Substitutions in a nanobody against bacterial thioredoxin

Target, bacterial thioredoxin: MASEAVVEFTEENFEAEVMQADGPVLVDFWAPWCGPCRAIAPMIDQLASENSDKKVGKLNIDEAPGIAQKYGITGIPTLLVFKNGDVEHSFRGGNTTKAALQEALDASL

Starting nanobody, numbered sequentially along the chain: QVQLVESGGGLVQAGGSLRLSCAASGFTSSDYDTAWFRRAPGKEREFVAAITADGSETYYTDSVKGRFTISRDHAKNTVSLQMNSLRPEDTAVYYCARLDPDEDTGSGYLGKYWGQGTRVTVSA

Co-folded model of the target and the binder:
């Protein structure tokens, strides 16, 4: 289960929570059937807890296929860092590191 | 050559059953997670069910839980989808896909290695 610090992004809240956010937003595109996605979940939880001044969240591609399609999500996990409605950084795969994600969040301030 | 071939589709009345099979060649099916997806006419592909390589975990989309069962047969190098209590909204082309652990090449949202699909039509 995701920690309380991890935001659940949906088709209904994506515009407000991600596109209109004042600071950087990290979105983890995932699915329950994706083994590598589940493997990185603790890292996402830690990152969210350590960056409470930023938005870190997850989007289930099975529940929000329109958003996944819009951003060309062809593999999961995919992690996108948004700033001012634009994708600033993109990371693909379960080999993504916490340090790389932290750097991207810091650089997008 | 990595191949996946689906079979078992057909026409069935609502409430009926079908069993789909995903036969793997060129690789050992139980070395990879396997998923079933479906595409209804005019709709996007949607996830149906998945099974882990060792068969220890299964996943289902909410609309099929309790009606569909995914399973492995090691001797036949296949993954099967038992579909019970079929409804007209289950009408679709069903595809099996190999889910690669390396997210960049075979994992794609819909996977790199797919079968050609098998058509399921459920009449009212």
């Amino acid at each position: 289960m995701a920690s309380e610090a991890v935001v659940e992004f949906t088709e209904e809240n994506f515009e407000a929570e991600v596109m209109q956010a004042d600071g950087p937003v990290l979105v983890d595109f995932w699915a329950p059937w994706c083994g590598p996605c589940r493997a990185i979940a603790p890292m996402i939880d830690q990152l969210a807890s350590e960056n409470s001044d930023k938005k870190v969240g997850k989007l289930n591609i099975d529940e929000a296929p329109g958003i996944a399609q819009k951003y060309g999500i062809t593999g999961i996990p995919t992690l996108l860092v948004f700033k001012n409605g634009d994708v600033e950084h993109s990371f693909r795969g379960g080999n993504t590191t916490k340090a790389a994600l932290q750097e991207a969040l810091d650089a997008s301030l | 050559q990595v191949q996946l071939v689906e079979s078992g589709g057909g026409l069935v009345q609502a409430g009926g059953s079908l069993r789909l099979s995903c036969a793997a060649s060129g690789f050992t099916s139980s070395d990879y997670d396997t998923a079933w997806f479906r595409r209804a006419p005019g709709k996007e592909r949607e996830f149906v069910a998945a099974i882990t390589a060792d068969g220890s975990e299964t996943y289902y989309t909410d609309s099929v839980k309790g009606r569909f069962t995914i399973s492995r047969d090691h001797a036949k190098n296949t993954v099967s989808l038992q579909m019970n209590s079929l409804r007209p909204e289950d009408t679709a082309v069903y595809y099996c896909a190999r889910l690669d652990p390396d997210e960049d090449t075979g994992s794609g949202y819909l996977g790199k290695y797919w079968g050609q699909g098998t058509r399921v039509t459920v009449s009212a």

All structures and changes in binding described here were predicted by computation, and none was checked by experiment.

The first variant, Tyr109→Asp + Leu110→His in the nanobody's CDR3 loop, underperformed the starting design in silico. Tyr109 had rested against target Ile61 and Thr74, whereas Asp found no lasting partner. Position 110 went from grazing target Thr74 to grazing Gly75, and the binder shifted. Lost aromatic packing may have mattered, but the two effects could not be separated. The start remained the reference, the design against which the next variant was judged.

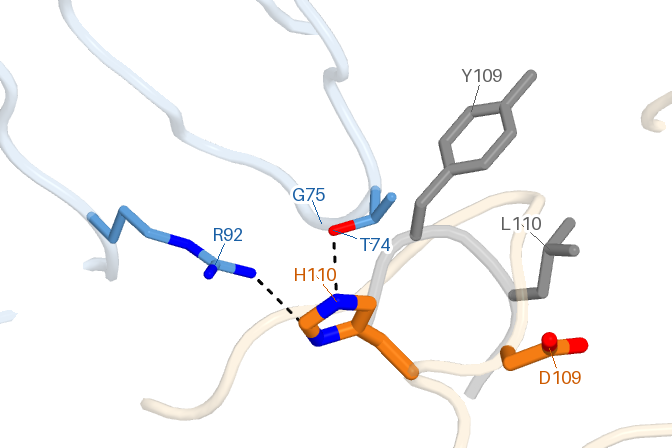
Tyr109→Asp + Leu110→His near target Thr74, Gly75 and Arg92, with old side chains gray, new ones orange and target residues blue. In every panel, a dashed line is a polar contact in that particular model; the text counts only contacts that most of the models share.

With Gly108→Leu, also in CDR3, predicted affinity rose. Glycine had made no steady contact, while leucine packed against target Cys34 and Pro36 and formed a backbone-to-backbone hydrogen bond with Ile76. The pose adjusted, bringing binder Ala50 onto target Trp33, and binder Thr105 against target Arg92 and into a backbone bond with Gly94. A hydrophobic side chain probably anchored a flexible stretch of the loop. This variant became the reference.

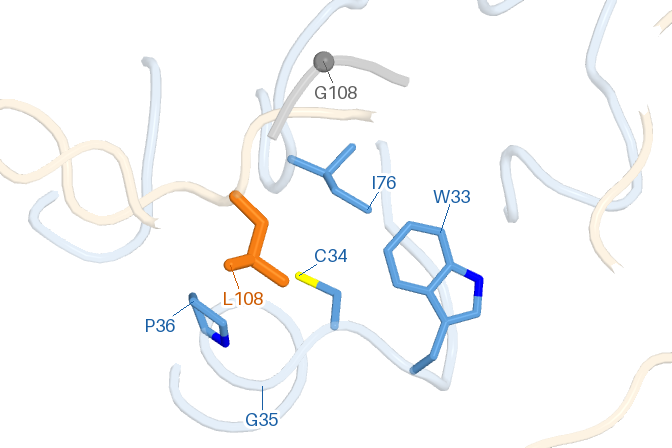
Gly108→Leu beside target Trp33, Cys34, Pro36 and Ile76.

Tyr109→Asn left predicted affinity about level, and it was not kept. In this reference the tyrosine only brushed target Thr74 and Gly75, and asparagine did likewise while also grazing Arg92. Binder Glu44 gained a hydrogen bond to the backbone of target Gly66, and binder Leu110 lost its packing on target Ile61. The ring apparently contributed little in this pose.

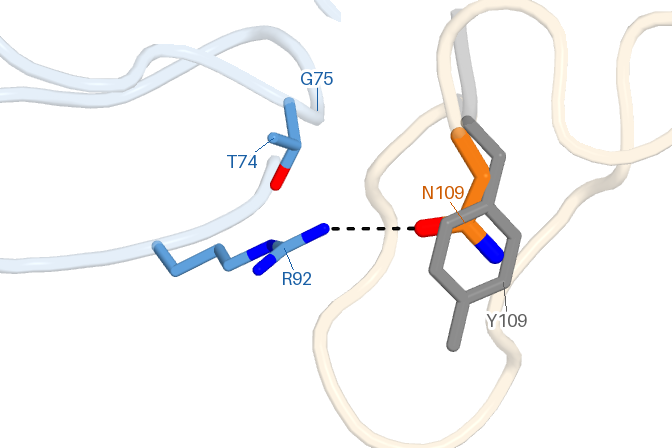
Tyr109→Asn with target Thr74, Gly75 and Arg92.

Leu99→Phe, near the beginning of CDR3, lowered predicted affinity sharply. Both residues lay against target Trp33, so the contacts alone did not explain the drop. One possibility is that the larger, stiffer ring fitted poorly in a space suited to leucine.

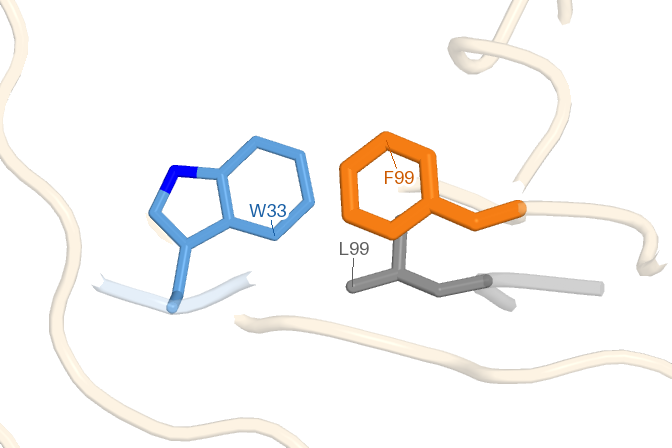
Leu99→Phe next to target Trp33.

The pair Asp54→Ser + Leu110→His outperformed the reference in silico. Position 54, in CDR2, had no stable contact before or after. Leu110 had packed against target Trp33, Ile61 and Ile73 through Ile76, with a backbone bond to Thr74, yet histidine merely skimmed Trp33. Elsewhere, binder Pro101 and Tyr109 gained packing on target Pro36 and Thr74 respectively, and the backbone of binder Glu103 bonded to target Asn95, while binder Ala50 and Thr105 lost their packing. This mixed exchange gave no clear reason for the gain, and neither substitution could be credited alone. Both were carried forward.

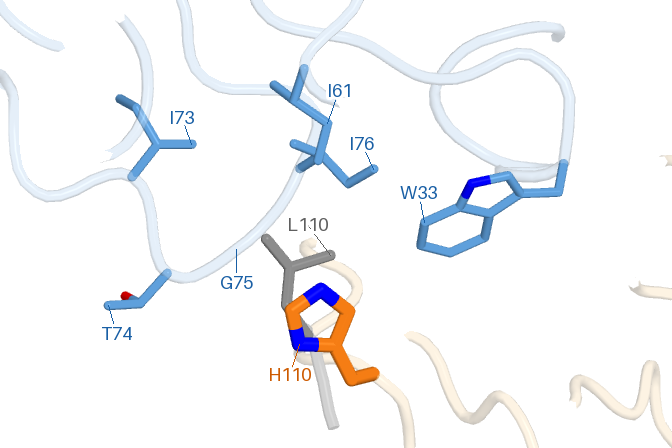
Leu110→His among target Trp33, Ile61 and Ile73 through Ile76.

Predicted affinity fell with Ser107→Tyr in CDR3. Serine had lightly touched target Gly75 through Pro77, Gly93 and Gly94, and tyrosine made only faint contact with Thr74 through Ile76. The binder moved, losing the recently gained contacts of its Pro101 and Glu103. The ring may have been too bulky for a position so close to the target's loops.

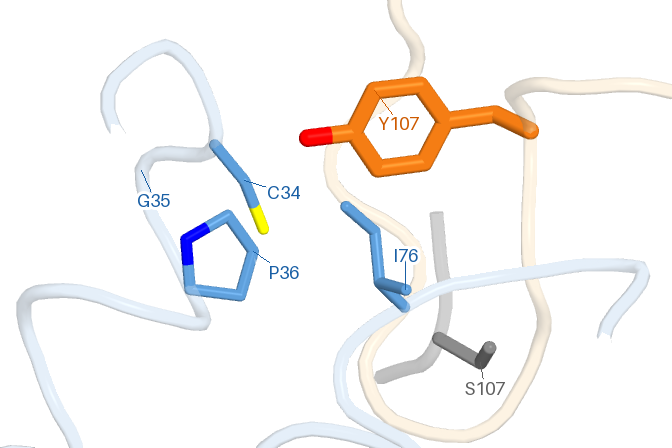
Ser107→Tyr with target Cys34, Gly35, Pro36 and Ile76.

Leu108→Tyr underperformed in silico. Leucine had covered target Trp33 and Cys34 while its backbone bonded to Ile76. Tyrosine instead lay on target Gly75 and Ile76 and hydrogen-bonded to the Gly75 backbone. The Ile76 bond disappeared, as did bonds from binder Glu103 and Thr105 to target Asn95, suggesting that the longer side chain could not occupy leucine's seat.

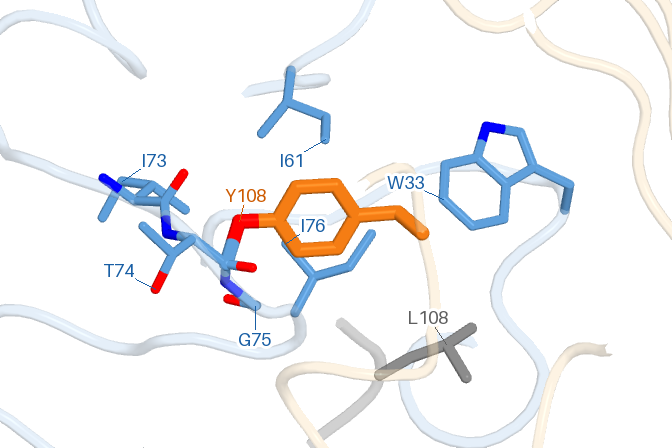
Leu108→Tyr near target Trp33, Ile61 and Ile73 through Ile76.

In CDR2, Tyr59→Thr brought a steep fall in predicted affinity. Threonine retained the packing on target Pro32 and the hydrogen bond to Arg38, but no longer reached Trp33. New contacts elsewhere, including a salt bridge from binder Glu57 to target Arg38, did not compensate, and binder Pro101 and Glu103 lost theirs. The tyrosine's value probably lay in a ring long enough to span both proline and tryptophan.

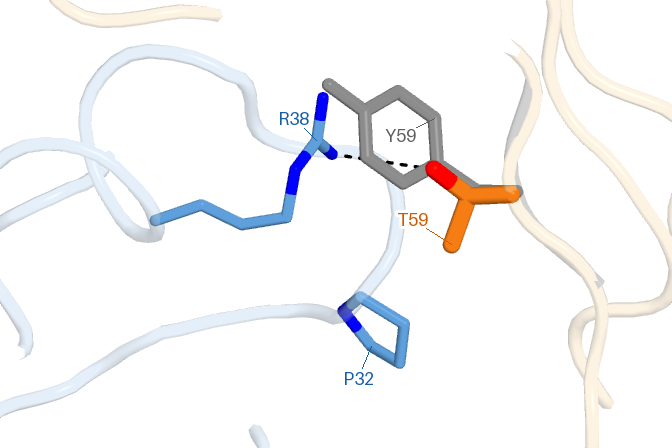
Tyr59→Thr beside target Pro32 and Arg38.

Ala50→Asp, also in CDR2, underperformed by a wide margin in silico. Alanine had sat at the edge of target Trp33, and the variant could not be placed on the target with confidence, so its contacts were unknown. Burying a charge beside the tryptophan would plausibly be costly, since aspartate would have to give up its surrounding water.

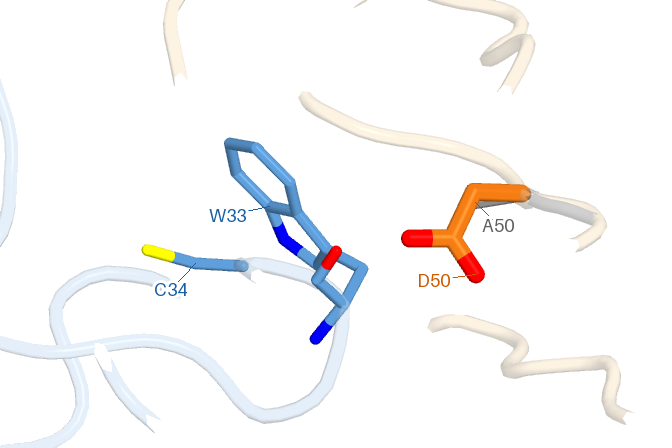
Ala50→Asp laid onto the reference pose, near target Trp33 and Cys34.

Tyr109→Asp, this time alone, cut predicted affinity severely. In the current reference, tyrosine packed against target Thr74, Gly75 and Arg92 and hydrogen-bonded to that arginine. Aspartate kept only Thr74, the pose shifted, and CDR3 lost contacts with target Pro36, Gly94 and Asn95. No salt bridge to Arg92 appeared. Because the similarly sized asparagine had been tolerated, the charge may have been at fault, although that earlier reference made less use of the ring.

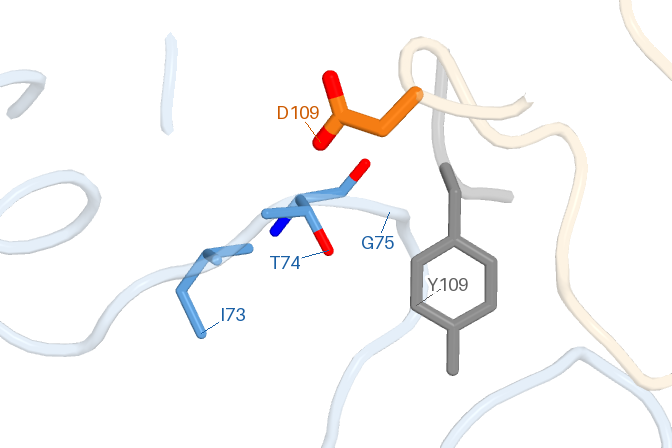
Tyr109→Asp alongside target Ile73, Thr74 and Gly75.

With Leu99→Gly, predicted affinity fell far below that of the reference. The substitution removed the side chain that had leaned on target Trp33, and no reliable pose emerged. Taken with the phenylalanine result, this suggested that position 99 needed a hydrophobic group of about leucine's size and shape.

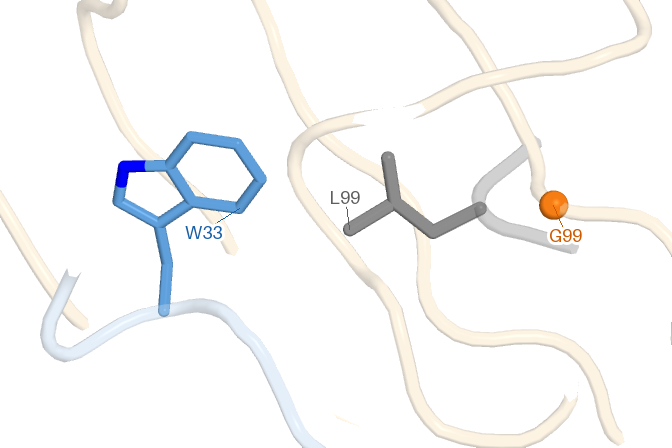
Leu99→Gly laid onto the reference pose, beside target Trp33.

His110→Phe raised predicted affinity. Where histidine had only grazed target Trp33, phenylalanine packed against Trp33, Ile61, Ile73, Thr74, Gly75 and Ile76, and its backbone bonded to that of Thr74. Binder Phe37 and Pro101 lost their packing on target Trp33 and Pro36 respectively. A nonpolar ring likely suited this largely hydrophobic patch better than polar histidine, though leucine had once reached the same residues, so coverage was probably not the whole explanation. This variant became the reference.

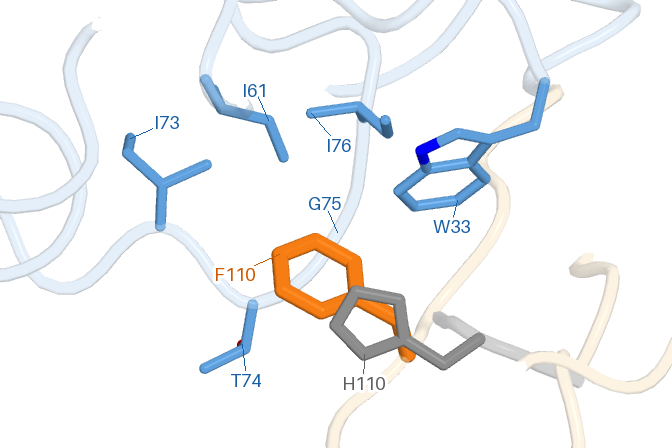
His110→Phe among target Trp33, Ile61 and Ile73 through Ile76.

The CDR3 pair Thr105→Ser + Tyr109→Phe underperformed in silico. Position 105 kept its backbone bonds to target Gly94 and Asn95, and position 109 still lay against target Thr74 and Gly75. The contacts did not account for the decline, which could have come from the missing methyl group, the missing hydroxyl or both.

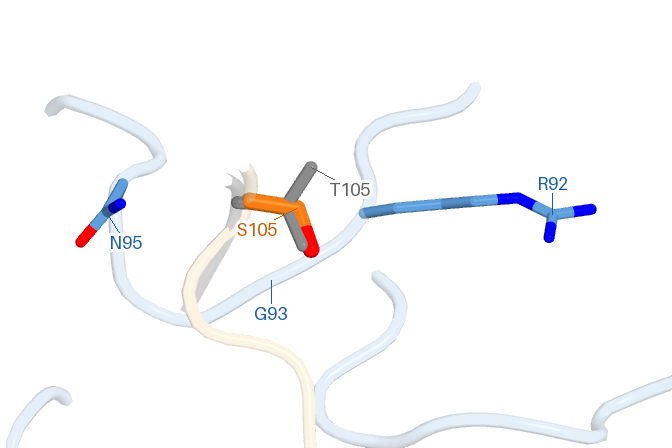
Thr105→Ser near target Arg92, Gly93 and Asn95.

Gly106→Leu + Ser107→Thr produced a large drop in predicted affinity. Binder Gly106 and Ser107 had hydrogen-bonded to the backbones of target Gly94 and Gly93 respectively. In the shifted pose, Leu106 packed on target Trp33, Cys34 and Pro36 and bonded to Ile76, much as binder Leu108 had, while Thr107 only brushed target Thr74 and Gly75. Binder Asp104 replaced Thr105 as a partner of target Gly94. The loop thus seemed to have slid along the target, though neither substitution could be blamed alone.

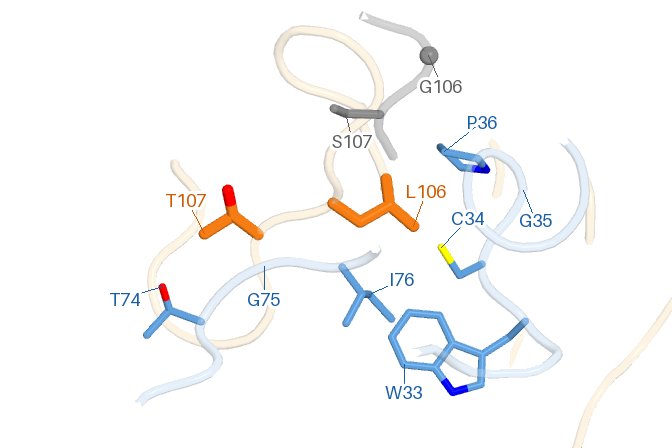
Gly106→Leu + Ser107→Thr with target Trp33 through Pro36 and Thr74 through Ile76.

Phe110→Val underperformed heavily in silico. Valine preserved the contact with target Trp33 and the backbone bond to Thr74, but gave up the packing on Ile61 and Ile73 through Ile76. It was presumably too short to extend across the patch.

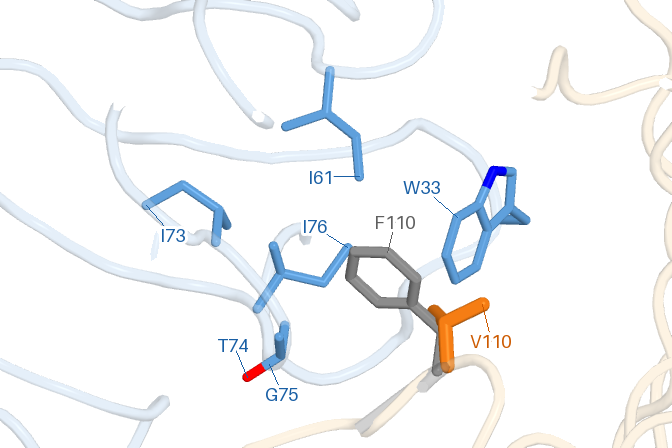
Phe110→Val near target Trp33, Ile61 and Ile73 through Ile76.

Leu108→Ala sent predicted affinity sharply down. Alanine kept the backbone bond to target Ile76, but rested on Pro36 in place of Trp33 and Cys34. Binder Glu103, Asp104 and Gly106 also lost backbone bonds to target Asn95 or Gly94. As glycine and tyrosine had likewise fared worse than leucine, its fit probably helped hold the surrounding loop in place.

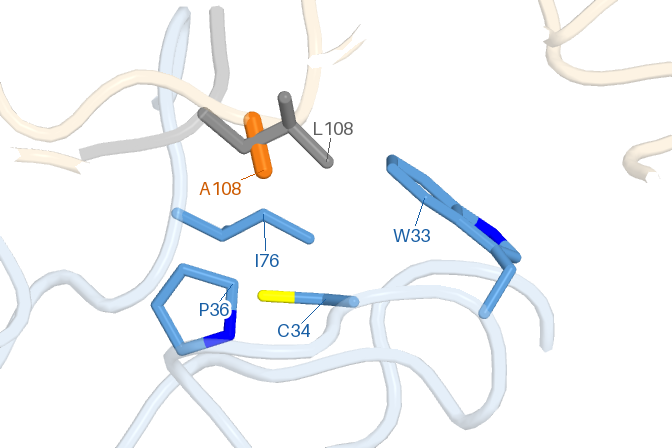
Leu108→Ala beside target Trp33, Cys34, Pro36 and Ile76.

The best design overall carried Asp54→Ser + Gly108→Leu + Leu110→Phe relative to the start. It far outperformed the start in silico, and its interface was modelled with confidence.

Final nanobody: QVQLVESGGGLVQAGGSLRLSCAASGFTSSDYDTAWFRRAPGKEREFVAAITASGSETYYTDSVKGRFTISRDHAKNTVSLQMNSLRPEDTAVYYCARLDPDEDTGSLYFGKYWGQGTRVTVSA

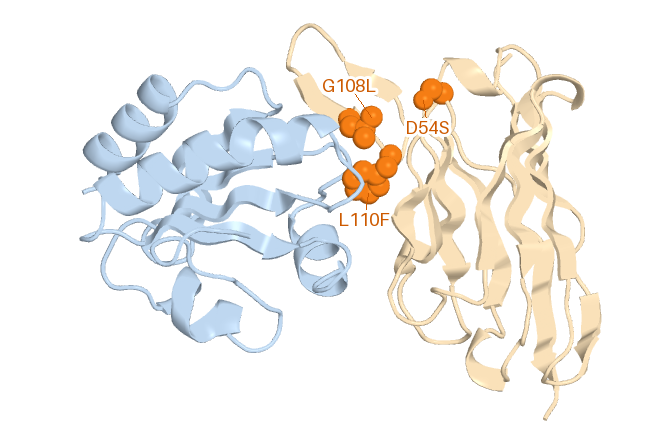
The whole final complex, with the target pale blue, the binder pale orange, and binder Ser54, Leu108 and Phe110 as orange spheres.

Against this target, the predictions favored surrounding Trp33 with well-fitted hydrophobic side chains. On the binder, that meant leucine at 99 and 108, where both larger and smaller residues did worse, and phenylalanine at 110 to reach target Ile61, Ile73 and Ile76. Binder Tyr59 spanned target Pro32 and Trp33 while bonding to Arg38, and framework Phe47 and a small, uncharged Ala50 completed the packing around the tryptophan.

The predictions also favored keeping binder residues 103 to 107 hydrogen-bonded along target Gly93 to Asn95, with small residues at 106 and 107, and pairing the backbones of binder 108 and 110 with target Ile76 and Thr74. Tyrosine was the safest choice at 109, while the contribution of Ser54 remained unresolved. They disfavored aspartate at 50 or 109, extra bulk in the 106 to 107 stretch, and shortening the side chains at 59, 99, 108 or 110, even where the residue's own hydrogen bond survived.